# Mutations in a minibinder designed against lumazine synthase

The target is 6,7-dimethyl-8-ribityllumazine synthase from Virgisporangium.

Target sequence: MSGWGQPEGASVDASGLRLGVVATRWHGVLVEQMLERARAAAKECGVADVLEARVSGSVELSVVAQALAGRCDAVVALGVVVRGDTAHFEYVCKSVTEGLTRVALDASTPVAHGVLTVDSIGQARDRAGFEDSREDKGWSATVAALEAAVTLRDLPA

Starting minibinder sequence: SNNMSEHIKFFRYLRDLGYDVKVDEVLKNPKIKKLLEKYSYEKLMKMSAKEVKKLMEKVKKILGA

The predicted pose of the binder on its target:
């Protein structure tokens, strides 16, 4: 299964659109995989213009996503937050979600929440789109962002 | 936090990702402890897969010597 919540082979014709991707350096192995999946999904959707940025951790995603939303038709934020890696798990998860939602609404630009919030590294790995993963969050978040951008573009005046 | 606690967290993280890591054996080895002194926990957790592969090659070489 290429991604949960999406049909196998899910894509959209997003040629001509610019995609922004911001990904954390924290949990680099997992996030690098999700970033590779996001790139693959963008290519499958016909997107040639991808602007990538890296940030230290998940709480920094929103401010860079805001900058990308001003330059791109769609944005994907990628990261991992694991319960037990921080005493501040709930705060970090809430901060990321609220920040990304605020950016999307303020900029009228889709910002997909590609941040895995999990109880264990194994759960994150299972959603990061490795060959044996059950889910492919980098792919599905990217398609969702591009699909929303196409919907916005196609709204009647 | 101290280097031992953080190195334990990192190698457990790698084990959970599917790397072939015997955490106790790695952390008991003085040469591996010396190797890890040049890596902060922040740097370790931000490594790409390519960087981790290179680190694990060094670790395996030390354990095989």
């Amino acid at each position: 299964m290429s991604g949960w919540g999406q049909p196998e082979g899910a894509s959209v014709d997003a040629s001509g659109l610019r995609l922004g991707v911001v990904a954390t350096r924290w949990h680099g192995v997992l996030v690098e995989q999700m970033l590779e999946r996001a790139r693959a999904a963008a290519k499958e959707c016909g997107v040639a213009d991808v602007l990538e940025a890296r940030v230290s951790g998940s709480v920094e995603l929103s401010v860079v996503a805001q900058a990308l939303a001003g330059r791109c038709d769609a944005v994907v934020a990628l990261g991992v937050v694991v319960r037990g890696d921080t005493a501040h798990f709930e705060y970090v998860c809430k901060s990321v979600t609220e920040g990304l939602t605020r950016v999307a609404l303020d900029a009228s630009t889709p910002v997909a929440h590609g941040v895995l919030t999990v109880d264990s590294i194994g759960q994150a790995r299972d959603r990061a789109g490795f060959e044996d993963s059950r889910e492919d969050k980098g792919w599905s978040a990217t398609v969702a962002a591009l699909e929303a951008a196409v919907t916005l573009r196609d709204l009647p005046a | 936090s101290n280097n031992m606690s953080e190195h334990i967290k990192f190698f457990r993280y790698l084990r959970d990702l599917g790397y072939d890591v015997k955490v106790d054996e790695v952390l008991k080895n003085p040469k591996i402890k010396k190797l890890l002194e040049k890596y902060s926990y922040e740097k370790l957790m931000k490594m790409s897969a390519k960087e981790v592969k290179k680190l694990m090659e060094k670790v395996k070489k030390i354990l095989g010597a």

All structures and outcomes described here come from comparing computed models of the complex, and none is an experimental measurement.

## Helix 1 and the surroundings of target V29

The first step makes the mutation L17M in helix 1 of the binder, where leucine rests against the target's V29, L30 and I121 and forms a backbone hydrogen bond to R125. The variant is predicted to bind far worse than the parent sequence, which stays unchanged. Methionine keeps these contacts and also reaches the target's R125 and F130, so touching more residues is no advantage in itself. Its longer, more flexible side chain may fit this hydrophobic patch poorly.

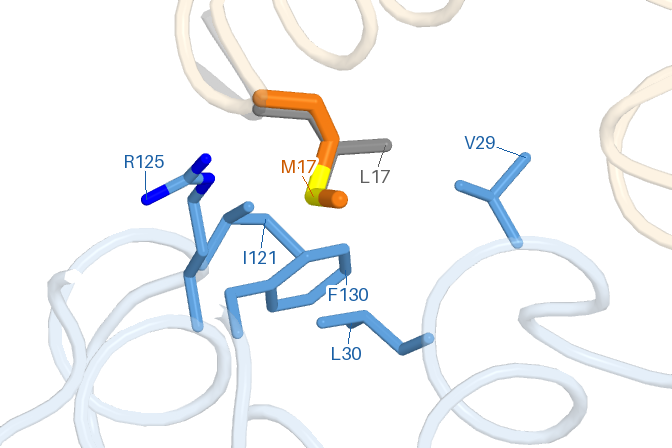
L17M, with the old side chain in gray, the new one in orange, and target residues V29, L30, I121, R125 and F130 in blue. Each close-up shows one of several predicted models, with close polar atoms joined by dashes; the description keeps to bonds found in a majority of the models.

Y13F+Y19F removes the hydroxyl from two binder tyrosines: Y13 in helix 1, which lies against target H27 and I121, and Y19 in a loop, which grazes V29. The pair is predicted to diminish binding greatly and is dropped. The variant cannot be placed reliably on the target. One hydroxyl or both may matter, but their effects cannot be separated.

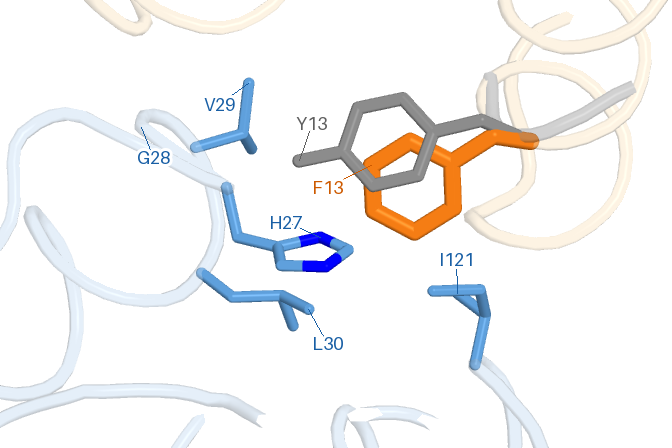
Y13F, with the variant superimposed on the parent's pose, beside target H27, G28, V29, L30 and I121.

V52E alters a valine in binder helix 5 that only brushes target V29. This variant is predicted to bind much worse and is discarded. Its position on the target is uncertain. A charge may be costly so near a hydrophobic contact, or the valine may support the binder's own fold.

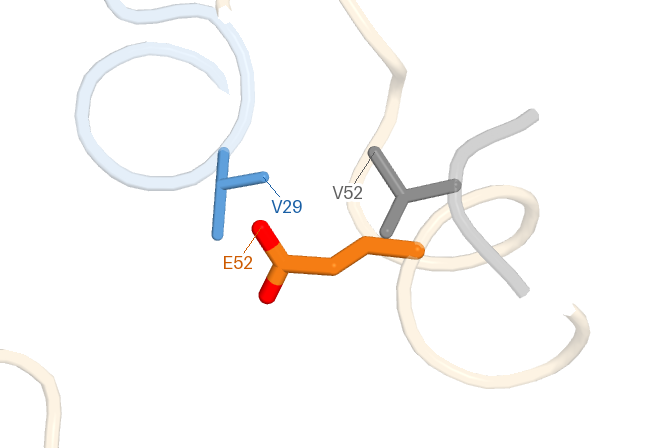
V52E and target residue V29.

## Helices 4 and 5, from target W26 to E32

M45W changes a residue of binder helix 4 whose side chain meets target W26 and H27 and whose backbone hydrogen-bonds to that of H27 and G28. The mutation is predicted to diminish binding, so methionine stays. Tryptophan preserves these interactions, while binder Y13 gains a hydrogen bond to the target's V29 backbone and L17 gains contact with R125. The contacts do not explain the decline.

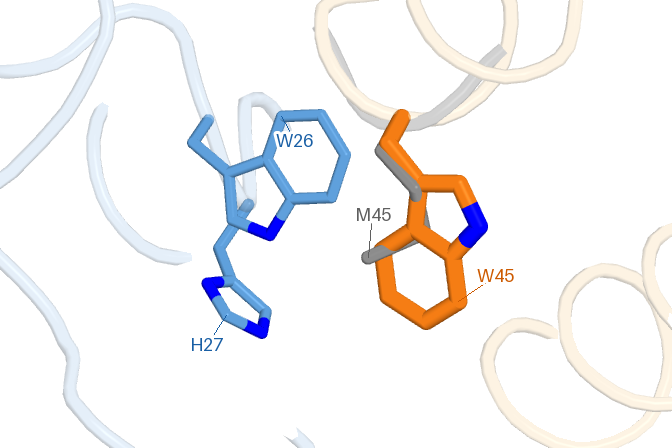
M45W beside target W26 and H27.

In binder helix 5, A49F replaces an alanine whose backbone hydrogen-bonds to target E32. Predicted binding is about the same, and the parent sequence is retained. Phenylalanine keeps the bond and spreads across the target's V29, E32, Q33 and F130. There is evidently room for a ring, but little apparent reward for adding one.

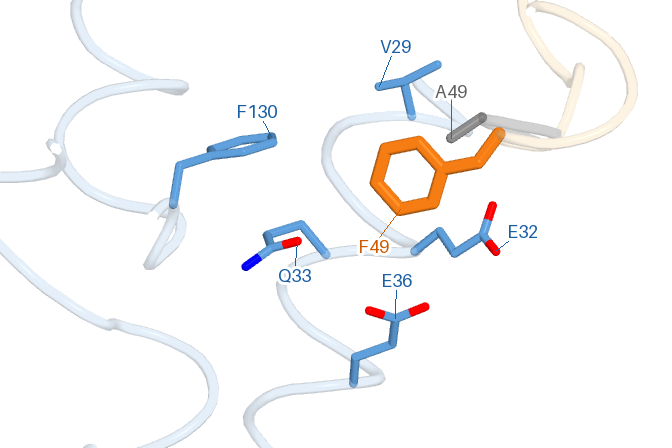
A49F with target V29, E32, Q33, E36 and F130.

The next step is K46S+K54S. Binder K46, in helix 4, lies along target R25, W26 and S56 and hydrogen-bonds to S56, whereas K54, in helix 5, has no consistent target contact. The variant is predicted to bind better and becomes the parent sequence. S46 touches only R25, and S54 remains away from the target. Binder E42 takes over the hydrogen bond to S56, and the bond from A49 to E32 is lost. Removing positive charge near the target's R25 could help, but neither mutation can be credited alone.

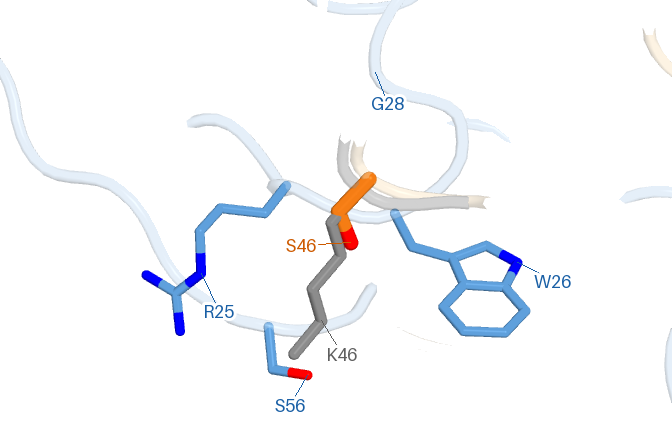
K46S with target R25, W26, G28 and S56.

## Helix 1 along target I121

D16E lengthens an acidic binder side chain that leans on target I121. It is predicted to leave binding essentially unchanged, and aspartate is kept. Glutamate maintains the contact and adds a hydrogen bond to the I121 backbone. Competition from water and the cost of ordering a longer side chain may cancel the benefit of that bond.

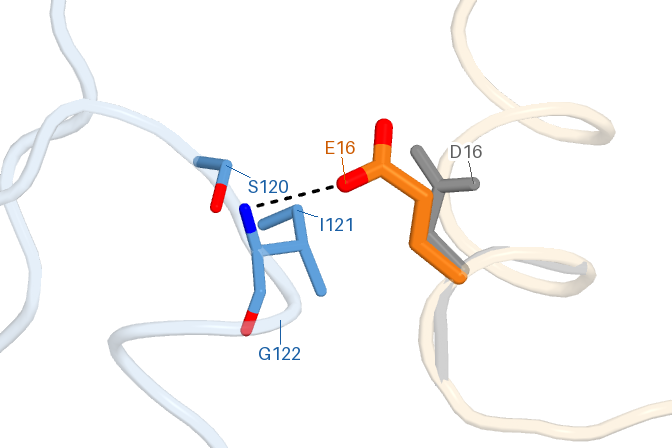
D16E beside target S120, I121 and G122.

L17Y puts an aromatic ring in place of the binder leucine that meets target V29, L30 and I121. The variant is predicted to bind far worse and is set aside. No dependable arrangement of the complex emerges. Tyrosine is plausibly too bulky here, and it brings a polar group to a largely nonpolar patch.

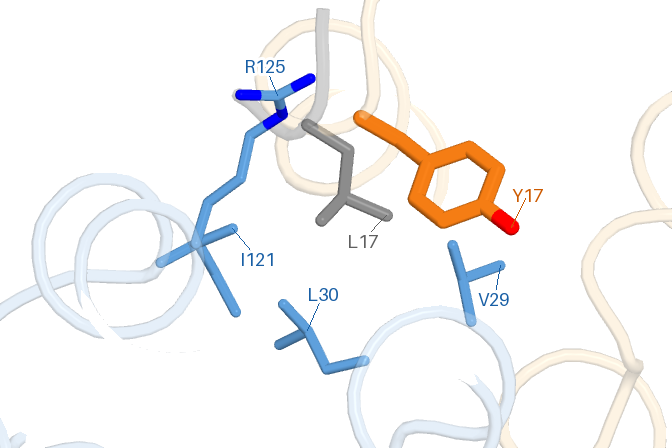
L17Y, superimposed on the parent's pose, with target V29, L30, I121 and R125.

L17M is then tried in the serine-containing parent sequence, where the leucine has the same target contacts and its backbone bond to R125. The mutation is again predicted to diminish binding sharply and is not kept. This time the binder has no well-defined placement. The same result in two backgrounds suggests that hydrophobicity is insufficient without the appropriate shape.

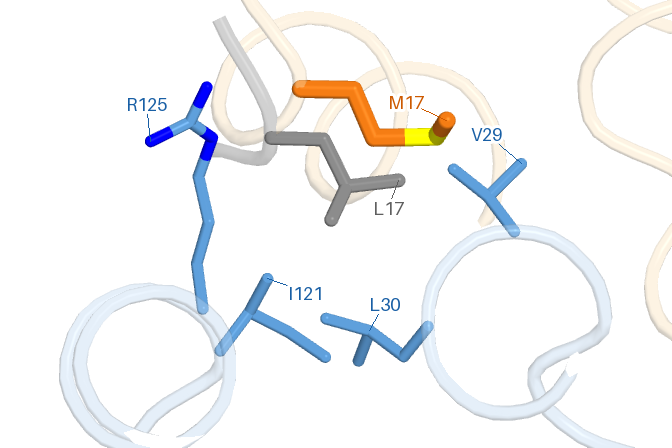
L17M, overlaid on the parent's pose, with target V29, L30, I121 and R125.

Y13M exchanges the binder ring that contacts target H27 and I121 for a flexible chain. Much worse binding is predicted, and tyrosine stays. The modelled complex is too uncertain to read contacts from. Methionine offers neither a flat face nor a hydroxyl, and either could be needed.

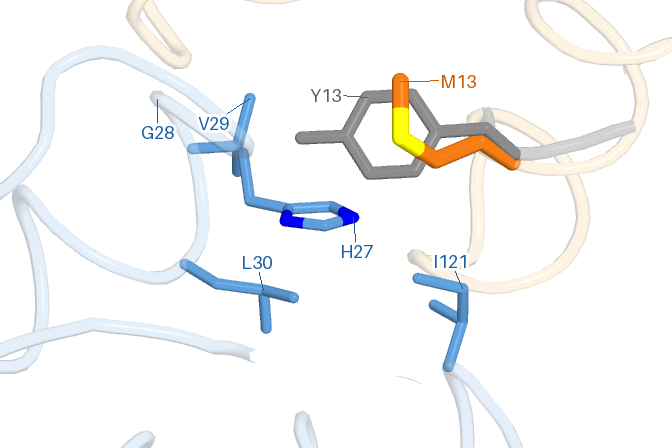
Y13M, overlaid on the parent's pose, with target H27, G28, V29, L30 and I121.

## Position 49 and the binder's aromatic contacts

A49P acts at the start of binder helix 5, where alanine now makes only slight contact with target V29. It is predicted to boost binding and joins the parent sequence. Proline sits against the target's V29 and E32. Its ring suits the first turn of a helix, so it may steady the binder's backbone while supplying a compact contact surface.

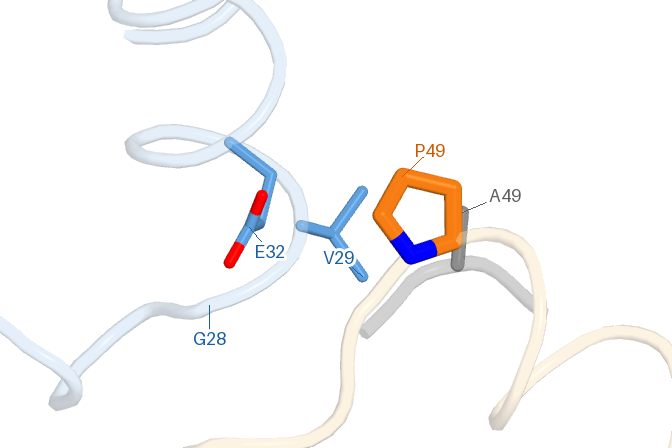
A49P with target G28, V29 and E32.

L17F+Y41D changes both sides of the interface. Binder L17 touches target V29, L30, I121 and now R125, while Y41, in helix 4, rests on W26. The double mutant is predicted to bind far worse and is abandoned. It has no trustworthy docked structure. Crowding at position 17 and the exchange of an aromatic partner of W26 for a charge are both possible causes.

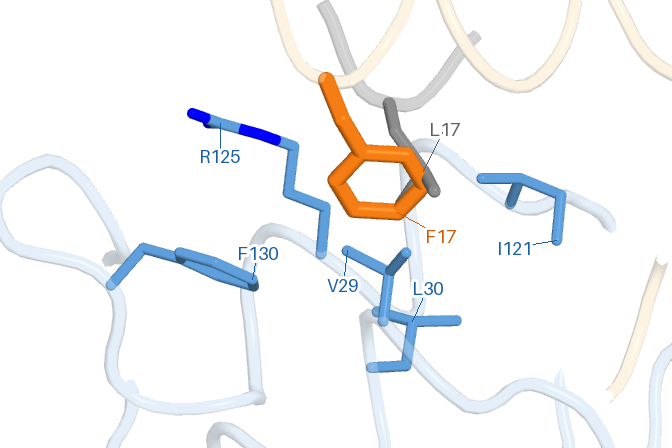
L17F with target V29, L30, I121, R125 and F130.

Y13M is next tested in the proline-containing parent sequence. Here the binder tyrosine, besides touching target H27 and I121, hydrogen-bonds to the backbone of G28 and V29. The mutation is predicted to diminish binding severely and is rejected. The binder's placement is again unresolved. Methionine cannot reproduce those hydrogen bonds, which supports the inference that tyrosine helps fix the orientation.

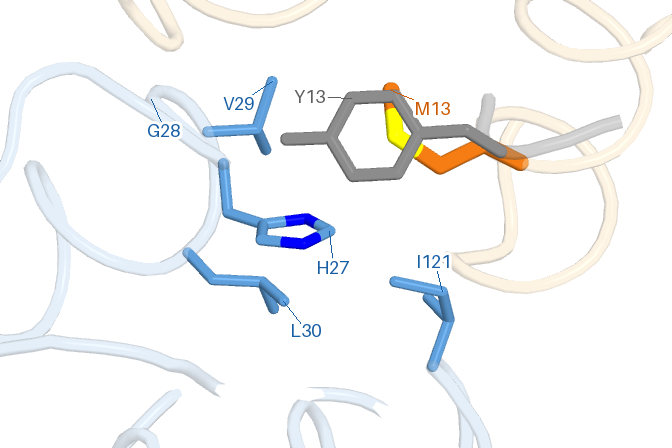
Y13M with target H27, G28, V29, L30 and I121.

## The contacts around target V29 and S56

L17F+E42Q combines a change to the leucine on the target's V29, L30, I121 and R125 with one to binder E42, which touches W26 and hydrogen-bonds to S56. The variant is predicted to bind worse, and the parent sequence stands. Q42 keeps the glutamate's interactions. F17 extends to target F130 but loses its backbone bond to R125, which binder D16 now makes. Y13 gains contact with target V29, while binder M47 loses its backbone bond to that residue. The ring may be displacing its neighbors, although the lost charge at position 42 could also contribute.

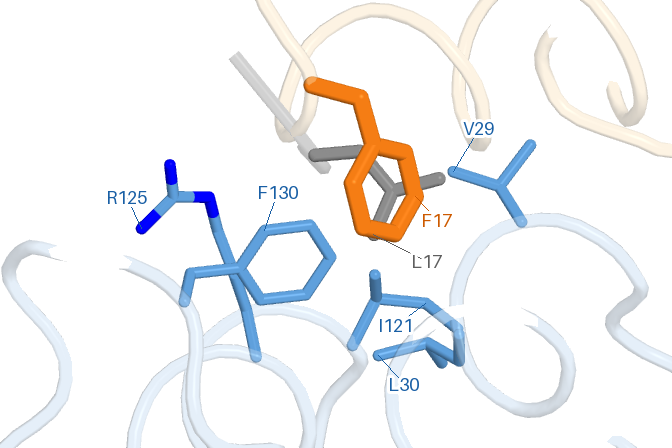
L17F beside target V29, L30, I121, R125 and F130.

Y13M+V52L replaces the binder tyrosine bonded to the target's G28 and V29 backbone, along with the valine at the fringe of V29. Together they are predicted to diminish binding greatly, and neither is kept. The binder adopts a different pose, with M13 against target R125 and L52 just reaching I121. Y13M alone is very unfavorable in this parent, so the result says little about V52L.

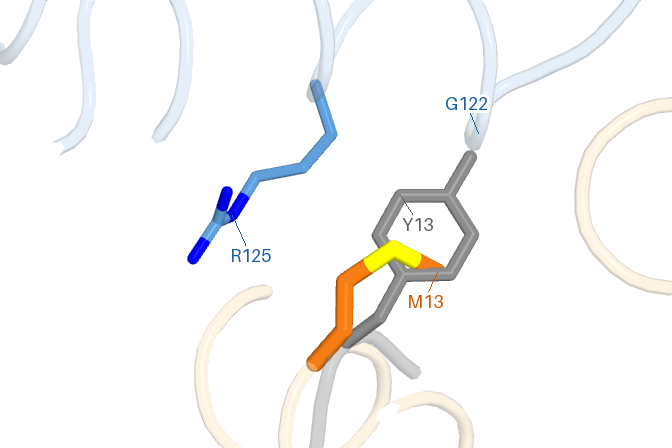
Y13M, with the parent binder superimposed on the new pose, beside target G122 and R125.

P49K substitutes lysine for the binder proline that contacts target V29 and E32. The variant is predicted to bind much worse, so proline remains. No convincing complex forms in the model, despite the prospect of a salt bridge to E32. Since alanine and phenylalanine are tolerated, lost rigidity is probably only part of the reason, and the position may prefer a nonpolar side chain.

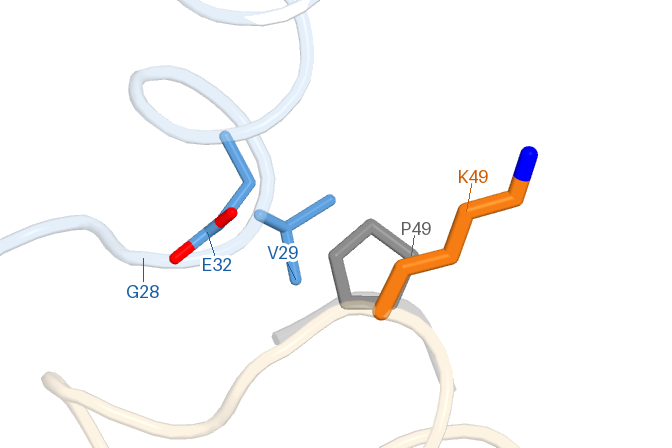
P49K, overlaid on the parent's pose, with target G28, V29 and E32.

L17V shortens the binder side chain that spans target V29, L30, I121 and R125. The mutation is predicted to boost binding and is carried forward. Valine retains V29, L30 and the backbone bond to R125, but no longer leans on I121 or R125. Binder Y13 and Y19 both settle against target V29, while M47 loses its backbone bond there. A smaller residue may let the tyrosines close in, consistent with the poor showing of longer and bulkier replacements.

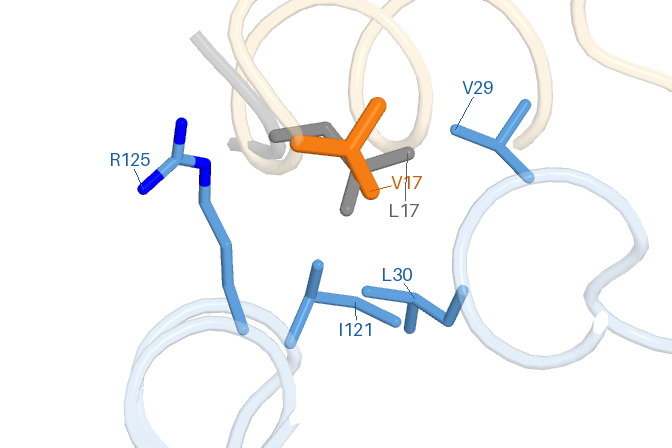
L17V with target V29, L30, I121 and R125.

S46K restores lysine in place of the binder serine that touches target R25. The variant is predicted to bind about as well as the parent sequence, which keeps its serine. Lysine recovers its contact with target W26 and its contact and hydrogen bond with S56, and binder M45 gains contact with H27. In exchange, binder E42 loses its bond to S56 and Y13 its side-chain contact with V29. Either binder position can apparently satisfy S56, which cautions against crediting the earlier double mutation's gain to K46S alone.

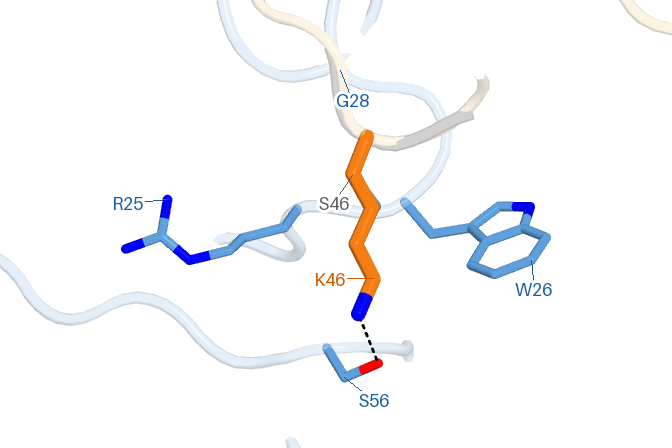
S46K with target R25, W26, G28 and S56.

## The interface as a whole

The best design carries L17V+K46S+A49P+K54S and is predicted to bind far better than the starting sequence, with a confidently modelled interface.

Final sequence: SNNMSEHIKFFRYLRDVGYDVKVDEVLKNPKIKKLLEKYSYEKLMSMSPKEVKSLMEKVKKILGA

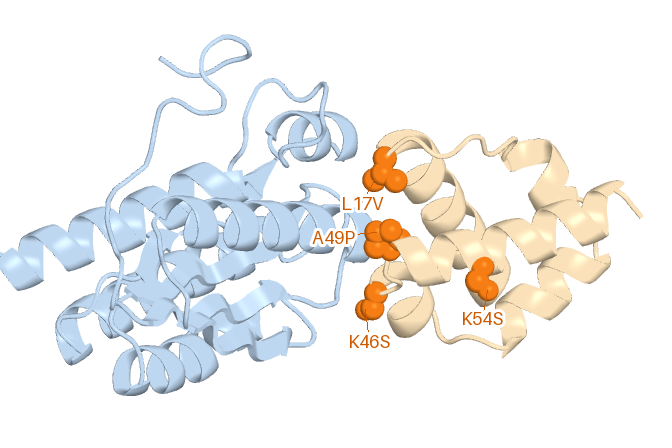
The final complex, with the target in pale blue, the binder in pale orange, and side chains that differ from the start as orange spheres.

The predictions favor a binder that closely surrounds the target's V29. Binder position 13 calls for tyrosine, which contacts target H27, V29, L30 and I121 and hydrogen-bonds to the G28 and V29 backbone. Position 17 favors a small, branched hydrophobic residue against V29 and L30, and position 49 favors proline against V29 and E32. Y19 completes this group, although it is never varied alone.

At the target's W26, the modelled interface relies on binder Y41, E42 and M45, with M45 also bonding to the H27 and G28 backbone. Position 46 accepts serine or lysine, and position 16 accepts either acidic residue.

The predictions argue against methionine at 13, long or aromatic side chains at 17, tryptophan at 45, lysine at 49 and glutamate at 52. Throughout, they favor side chains that fit the space around V29 over those that merely reach more of the target.